# Exploring a minibinder's interface with an Immunity protein 40 domain

The surface that this minibinder covers on its target, the Immunity protein 40 domain-containing protein from Deminuibacter soli, is built from beta strands, a neighbouring helix and several loops. It offers backbone groups for hydrogen bonding amid aromatic and aliphatic side chains. All structures and outcomes described here come from computation, and none has been measured.

Target sequence: MQLMNFYAARIPILGGDIYECTNNVMSSNYDNWYCDKLPGEATDEFLNRSIMKSKNYIEAYQNKDPDKIFFVLVPAI

Starting binder, 75 residues: HNYPISTIVPLGYDDDGNPLYALVSQDVDEGEIDEVLVLDEDGEIIDRYDADELDEVPDEVLEIAEDLYDALFGA

Here is the predicted structure of the unmutated complex.
Amino acid sequence: MQLMNFYAARIPILGGDIYECTNNVMSSNYDNWYCDKLPGEATDEFLNRSIMKSKNYIEAYQNKDPDKIFFVLVPAI
Amino acid sequence: HNYPISTIVPLGYDDDGNPLYALVSQDVDEGEIDEVLVLDEDGEIIDRYDADELDEVPDEVLEIAEDLYDALFGA
Repeated sequence: MQLMNFYAARIPILGGDIYECTNNVMSSNYDNWYCDKLPGEATDEFLNRSIMKSKNYIEAYQNKDPDKIFFVLVPAI
Repeated sequence: HNYPISTIVPLGYDDDGNPLYALVSQDVDEGEIDEVLVLDEDGEIIDRYDADELDEVPDEVLEIAEDLYDALFGA
């Protein structure tokens, strides 16, 4: 019975921040995104929308040197 | 294309009751975890685990980051 557990854990992404590291401190450069659950939104709809929003934001943010910034994801845990 | 992707995960509390966080960084192309930083509430790096030290990181923390990577990039 448990042997048939094909459940893949999928976690909504509440949002994210762009971090820079200076003098051993990670801090936001104020670029960020967030995805709050909408009234009446089903859990699966929120999950998919939050993942897609994060993917789109990261892909659109391509004008920076990747070695100088961090995309920091905030999971809904 | 090769942006580092990081996931922030609560890691519990220090001896004084202050929250700690794990920042799990993964290579975007392959999804390998390159490092885990331990951050305090102010974002200061107070500890670090390299790719060959990941057995010292709770498996649940690593699994959350791997799950997010799979969701984003379809691995």

At the start, the binder's first strand pairs with a target strand through backbone hydrogen bonds to Phe71 and Leu73. A binder loop carrying Gly43 and Ile45 bonds to the backbone of target Met26 and Asn24, while the binder's helix lies against target residues including Ile13, Ile51, Lys55 and Pro75. Each trial makes a replacement in the best design so far, called the incumbent.

Trial 1. P4Y outperforms the starting design in silico and is carried forward. Proline, in the binder's first strand, only grazes target Ile69 and Phe71. Tyrosine forms backbone hydrogen bonds with both and rests against target Lys68 and Phe70. Nearby, binder Asn2 gains a backbone bond to target Ile69, although the strand gives up some packing elsewhere. Proline has no amide hydrogen to donate, so the gain plausibly combines longer strand pairing with new aromatic packing.

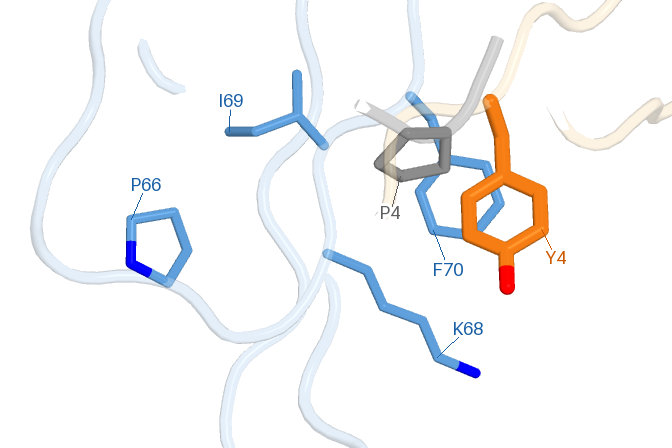
P4Y beside target Pro66, Lys68, Ile69 and Phe70, with the old side chain gray, the new one orange and target residues blue. The close-ups each come from a single predicted structure, whose polar contacts are dashed; the text goes by what most predictions agree on, which may be fewer bonds.

Trial 2. S6A is level with the incumbent by the score, so serine stays. Either residue at this first-strand position bonds to the backbone of target Phe71 and Leu73 and touches Val72. Those bonds do not use the serine hydroxyl, which may explain the tie.

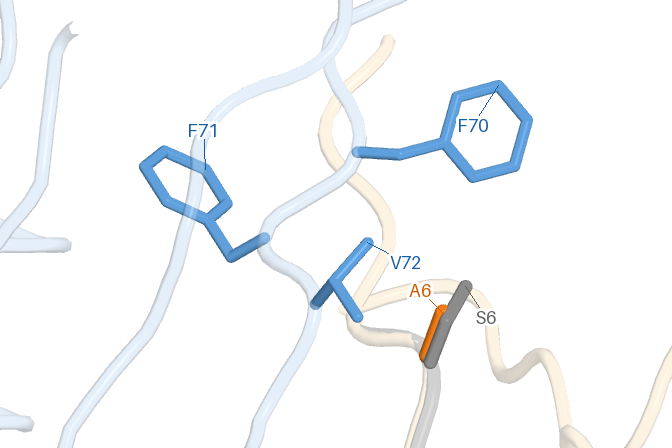
S6A with target Phe70, Phe71 and Val72.

Trial 3. F73I underperforms in silico and is dropped. Phe73 of the binder's helix leans on target Ile58, whereas isoleucine makes only glancing contact with target Lys55. The shorter, branched side chain probably cannot reach the hydrophobic surface available to the ring.

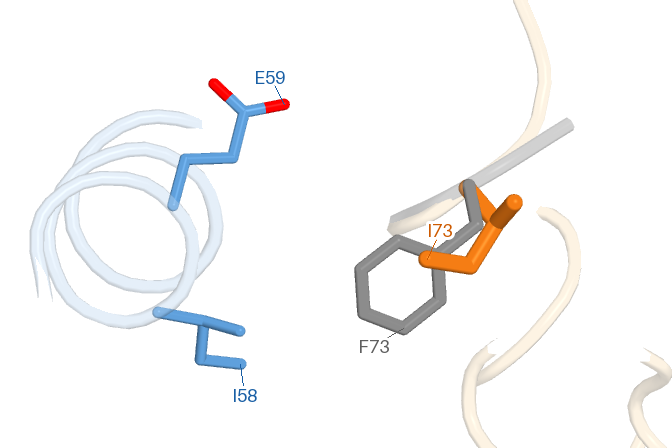
F73I near target Ile58 and Glu59.

Trial 4. With L23F, the design is superior by the score and becomes the incumbent. Leucine in the binder's second strand scarcely reaches target Val72, but phenylalanine settles against Tyr19, Met26, Phe70 and Val72. The binder shifts, bringing its Ser25 onto target Phe70 and losing the backbone bond between its Ile8 and target Leu73. Covering this hydrophobic patch with a broad ring appears to be worth the trade.

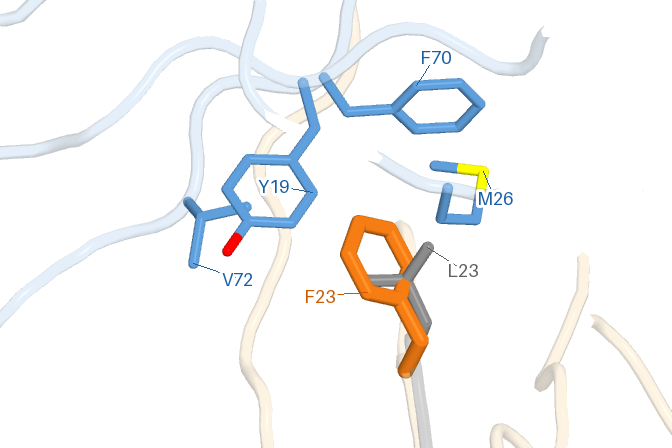
L23F among target Tyr19, Met26, Phe70 and Val72, with the old binder laid onto the new pose.

Trial 5. I64V is inferior by the score and is not kept. Ile64 in the binder's helix has no stable target contact in the incumbent, and valine merely brushes target Phe6. The cost may be indirect, since binder Leu72 loses its packing against target Ser54 and its backbone hydrogen bond to Lys55.

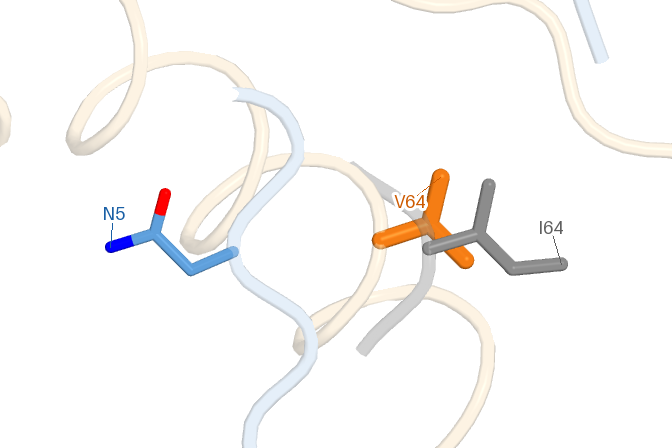
I64V with target Asn5.

Trial 6. S6A, now made in the incumbent carrying Phe23, underperforms in silico, and serine is retained. Alanine preserves the backbone bonds to target Phe71 and Leu73 and the contact with Val72. It also touches target Phe70, while binder Asp34 gains a salt bridge to target Lys68. These contacts do not explain the decline.

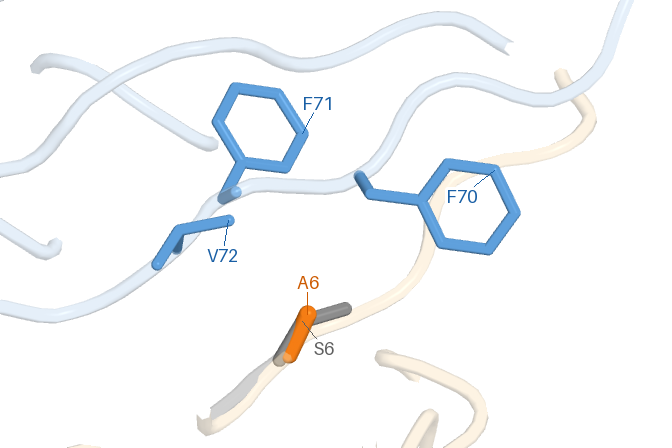
S6A alongside target Phe70, Phe71 and Val72.

Trial 7. Y4V is far inferior by the score and is discarded. Binder Tyr4 lies against target Lys68 and Phe70 while pairing with the backbone of Ile69 and Phe71. With valine, the binder cannot be placed reliably, so its contacts are unknown. Valine has an amide hydrogen and generally suits strands, which suggests that tyrosine's side chain matters beyond the removal of proline.

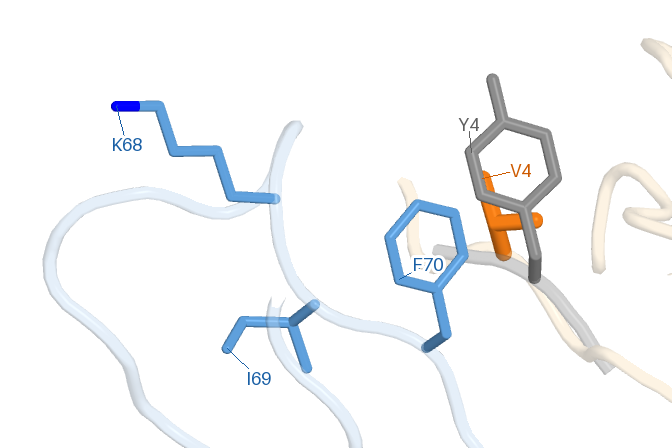
Y4V with target Lys68, Ile69 and Phe70.

Trial 8. I45S underperforms by a wide margin in silico, leaving the incumbent in place. Ile45, in a binder loop, covers target Asn24 and Met26 and hydrogen bonds to Asn24 through its backbone. Serine holds no lasting contact, the pose moves, and binder Ile8 and Phe23 both lose their packing on target Tyr19. The hydrophobic side chain probably holds the loop where its backbone can pair.

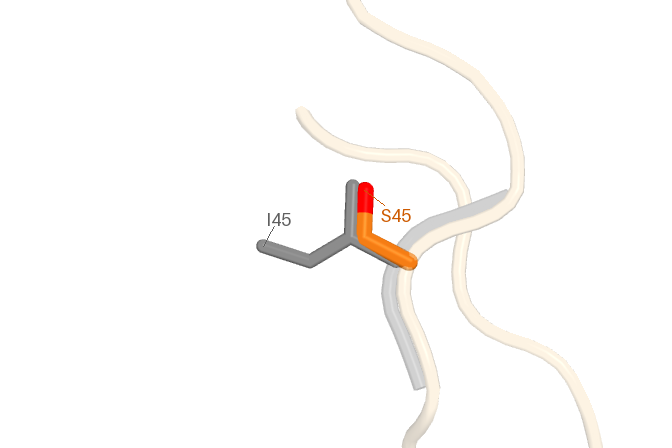
I45S with the old binder laid onto the new pose and no target residue close enough to draw.

Trial 9. Y3G leaves the design greatly inferior by the score and is rejected. Tyr3 in the binder's first strand hydrogen bonds to the backbone of target Tyr61 and Asn63 and packs against both, as well as Ile69 and Phe71. Glycine only skims this area, and binder Asn2 loses its bonds to target Pro66 and Ile69. Removing the side chain while adding flexibility likely loosens this end of the strand.

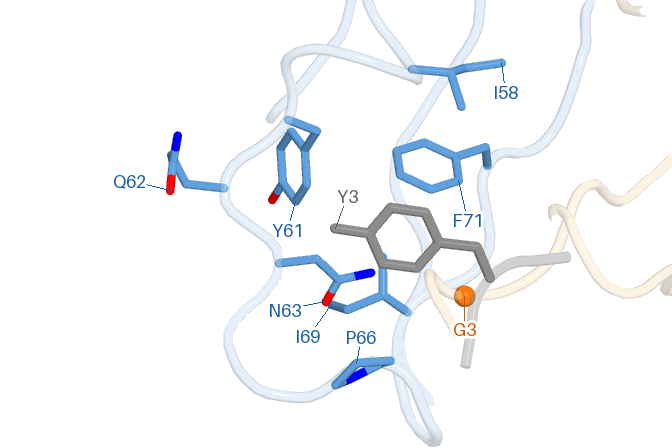
Y3G amid target residues including Tyr61, Asn63, Pro66, Ile69 and Phe71.

Trial 10. D67S performs about as well as the incumbent in silico and is not adopted. Aspartate in the binder's helix has only marginal contact with target Asn5, as serine does with target Ala8 and Ala9. The position seems too peripheral for this loss of charge to matter.

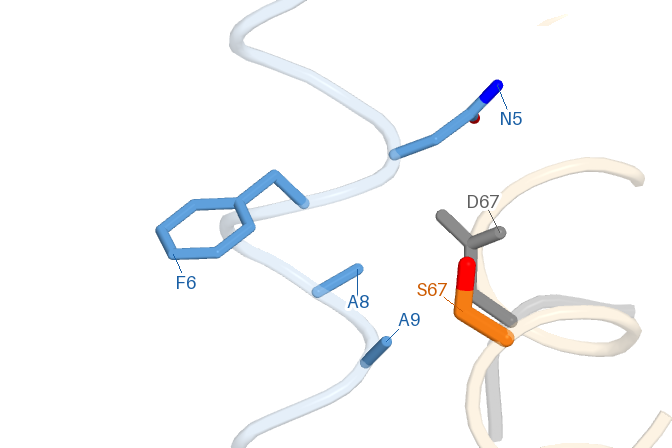
D67S near target Asn5, Phe6, Ala8 and Ala9.

Trial 11. E35R underperforms heavily in silico, so glutamate remains. Glu35, in the binder's third strand, lightly touches target Lys68 and Phe70, while arginine finds no consistent partner. Binder Asn2 also loses its bonds to target Pro66 and Ile69, and binder Tyr3 its bond to target Tyr61. One possible cause is that a positive charge near target Lys68 turns attraction into repulsion and disturbs the neighbouring interface.

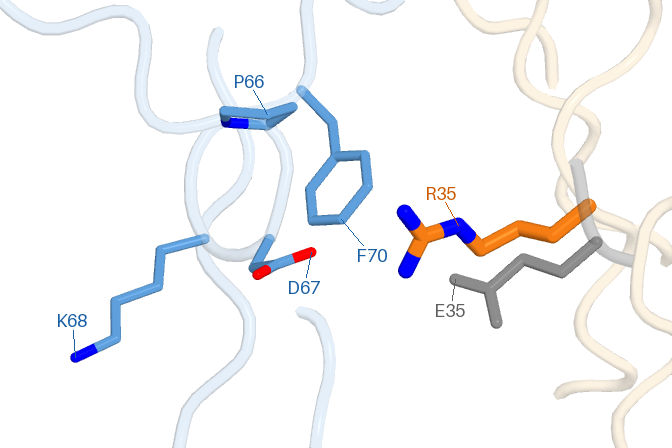
E35R with target Pro66, Asp67, Lys68 and Phe70.

Trial 12. Y3R is superior by the score and joins the incumbent. Arginine gives up tyrosine's hydrogen bonds to target Tyr61 and Asn63, bonding instead to the backbone of Ile58 in the target's helix, and it keeps the packing against Asn63 and Phe71. Like tyrosine and unlike glycine, it offers a nonpolar stretch ending in a hydrogen-bond donor. It has fewer partners than tyrosine, so its advantage may lie in a better-placed bond.

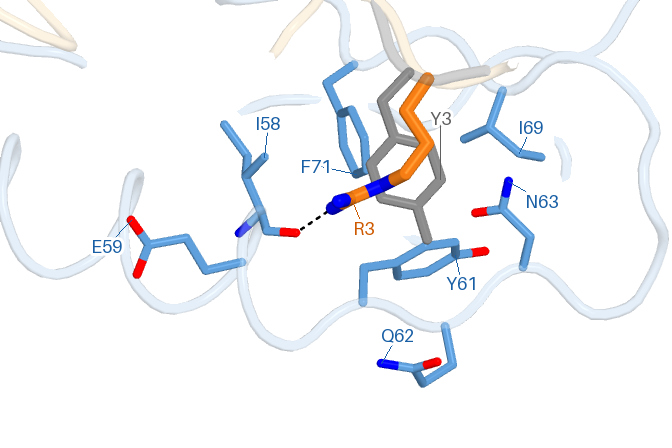
Y3R among target residues including Ile58, Tyr61, Asn63 and Phe71.

Trial 13. In the incumbent carrying Arg3, S6A is inferior by the score and is set aside. The backbone bonds to target Phe71 and Leu73 and the packing against Val72 persist, and binder Arg3 adds a contact with target Ile69. Nothing in these contacts accounts for the loss.

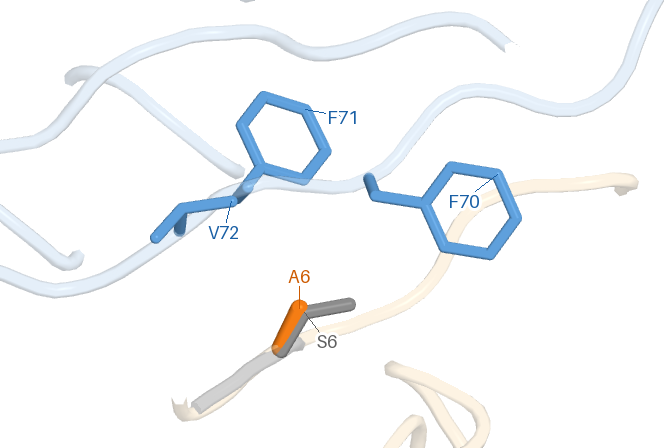
S6A next to target Phe70, Phe71 and Val72.

Trial 14. E44V makes no appreciable difference by the score, and the incumbent stands. Glutamate and valine alike only graze target Asn24 and Val25 from this binder loop. Added hydrophobicity apparently brings little where the side chain hardly meets the target.

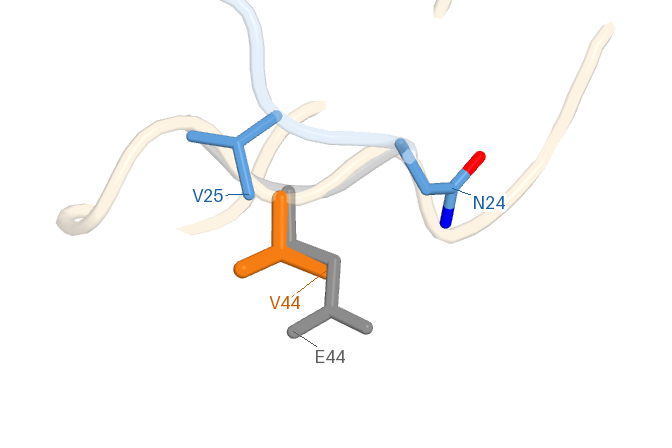
E44V beside target Asn24 and Val25.

Trial 15. V28I roughly matches the incumbent in silico and is not carried forward. Both side chains reach from a binder loop to target Phe71. Elsewhere, binder Ala71 gains contact with target Ala9, while binder Ile5 loses contact with target Ile58. The extra carbon seems to fit without any net benefit.

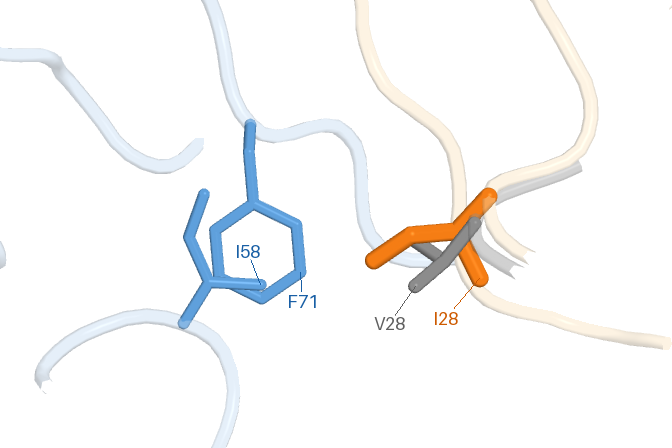
V28I with target Ile58 and Phe71.

Trial 16. By the score, L72E is far inferior, and leucine is kept. Leu72 of the binder's helix nestles against target Ser54, Lys55 and Leu73. Glutamate exchanges that packing for a hydrogen bond to the backbone of Lys55. That bond probably cannot repay the lost packing and the cost of placing a charge on a largely nonpolar surface.

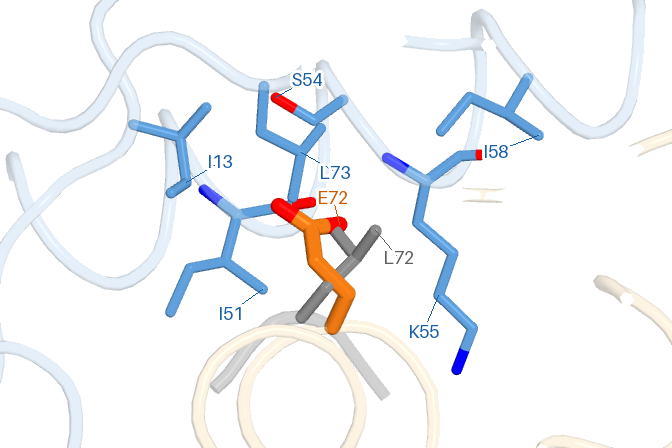
L72E among target Ile13, Ile51, Ser54, Lys55, Ile58 and Leu73.

Trial 17. S25W strongly underperforms in silico and is discarded. From the binder's second strand, serine and tryptophan both contact target Phe70, so the large ring gains no new partner. Meanwhile, binder Phe23 loses its packing on target Tyr19, binder Leu37 its packing on target Met26, and binder Asn2 its bond to target Pro66. The added bulk may wedge the surfaces apart.

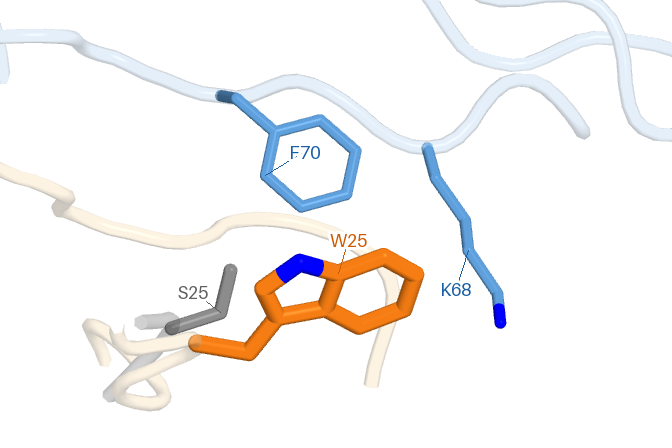
S25W near target Lys68 and Phe70.

Trial 18. F23L, a return to the starting residue, is inferior by the score, so phenylalanine stays. The ring's packing against target Tyr19, Met26, Phe70 and Val72 dwindles to a faint touch on Val72. As the pose shifts, binder Ile8 regains its backbone bond to target Leu73, but binder Leu37 and Leu39 come away from target Met26. This supports the inference that covering the patch is worth more than that bond.

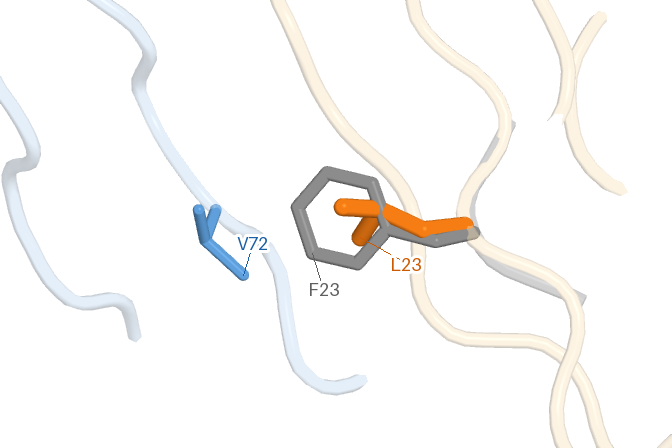
F23L beside target Val72, with the old binder laid onto the new pose.

The best design overall carries Y3R+P4Y+L23F. It far outperforms the starting binder in silico, and its interface is predicted with confidence.

Final sequence: HNRYISTIVPLGYDDDGNPLYAFVSQDVDEGEIDEVLVLDEDGEIIDRYDADELDEVPDEVLEIAEDLYDALFGA

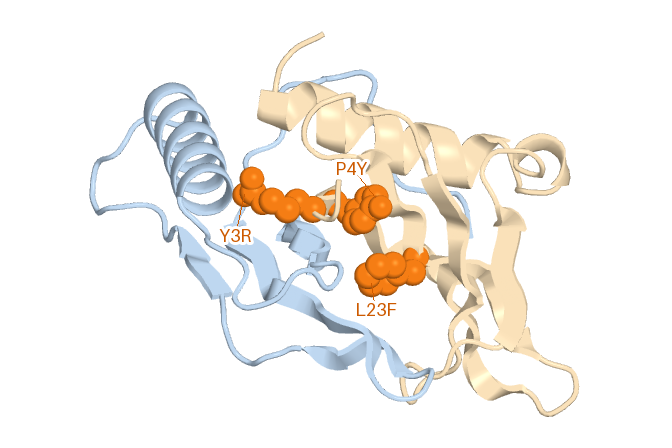
The whole final complex, with the target pale blue, the binder pale orange and the side chains of Y3R+P4Y+L23F as orange spheres.

The predictions favor a binder whose first strand pairs with the backbone of target Ile69, Phe71 and Leu73, supported by well-fitted side chains. At binder position 4, they prefer tyrosine, lying against target Lys68 and Phe70. At position 3, they prefer a long side chain that both packs and donates a hydrogen bond, with arginine ahead of tyrosine. Position 23 does best with an aromatic ring across target Tyr19, Met26, Phe70 and Val72. Around this core, they favor hydrophobic binder residues: Ile45 against target Asn24 and Met26, and Leu72 and Phe73 against the target's helix.

The binder replacements most strongly disfavored are glycine at 3, valine at 4, bulky tryptophan at 25, positively charged arginine at 35, and polar serine at 45 or charged glutamate at 72. The predictions also favor keeping binder Ser6 and Ile64, for reasons the contacts leave unclear, while the replacements tried at 28, 44 and 67 are tolerated without improving predicted binding.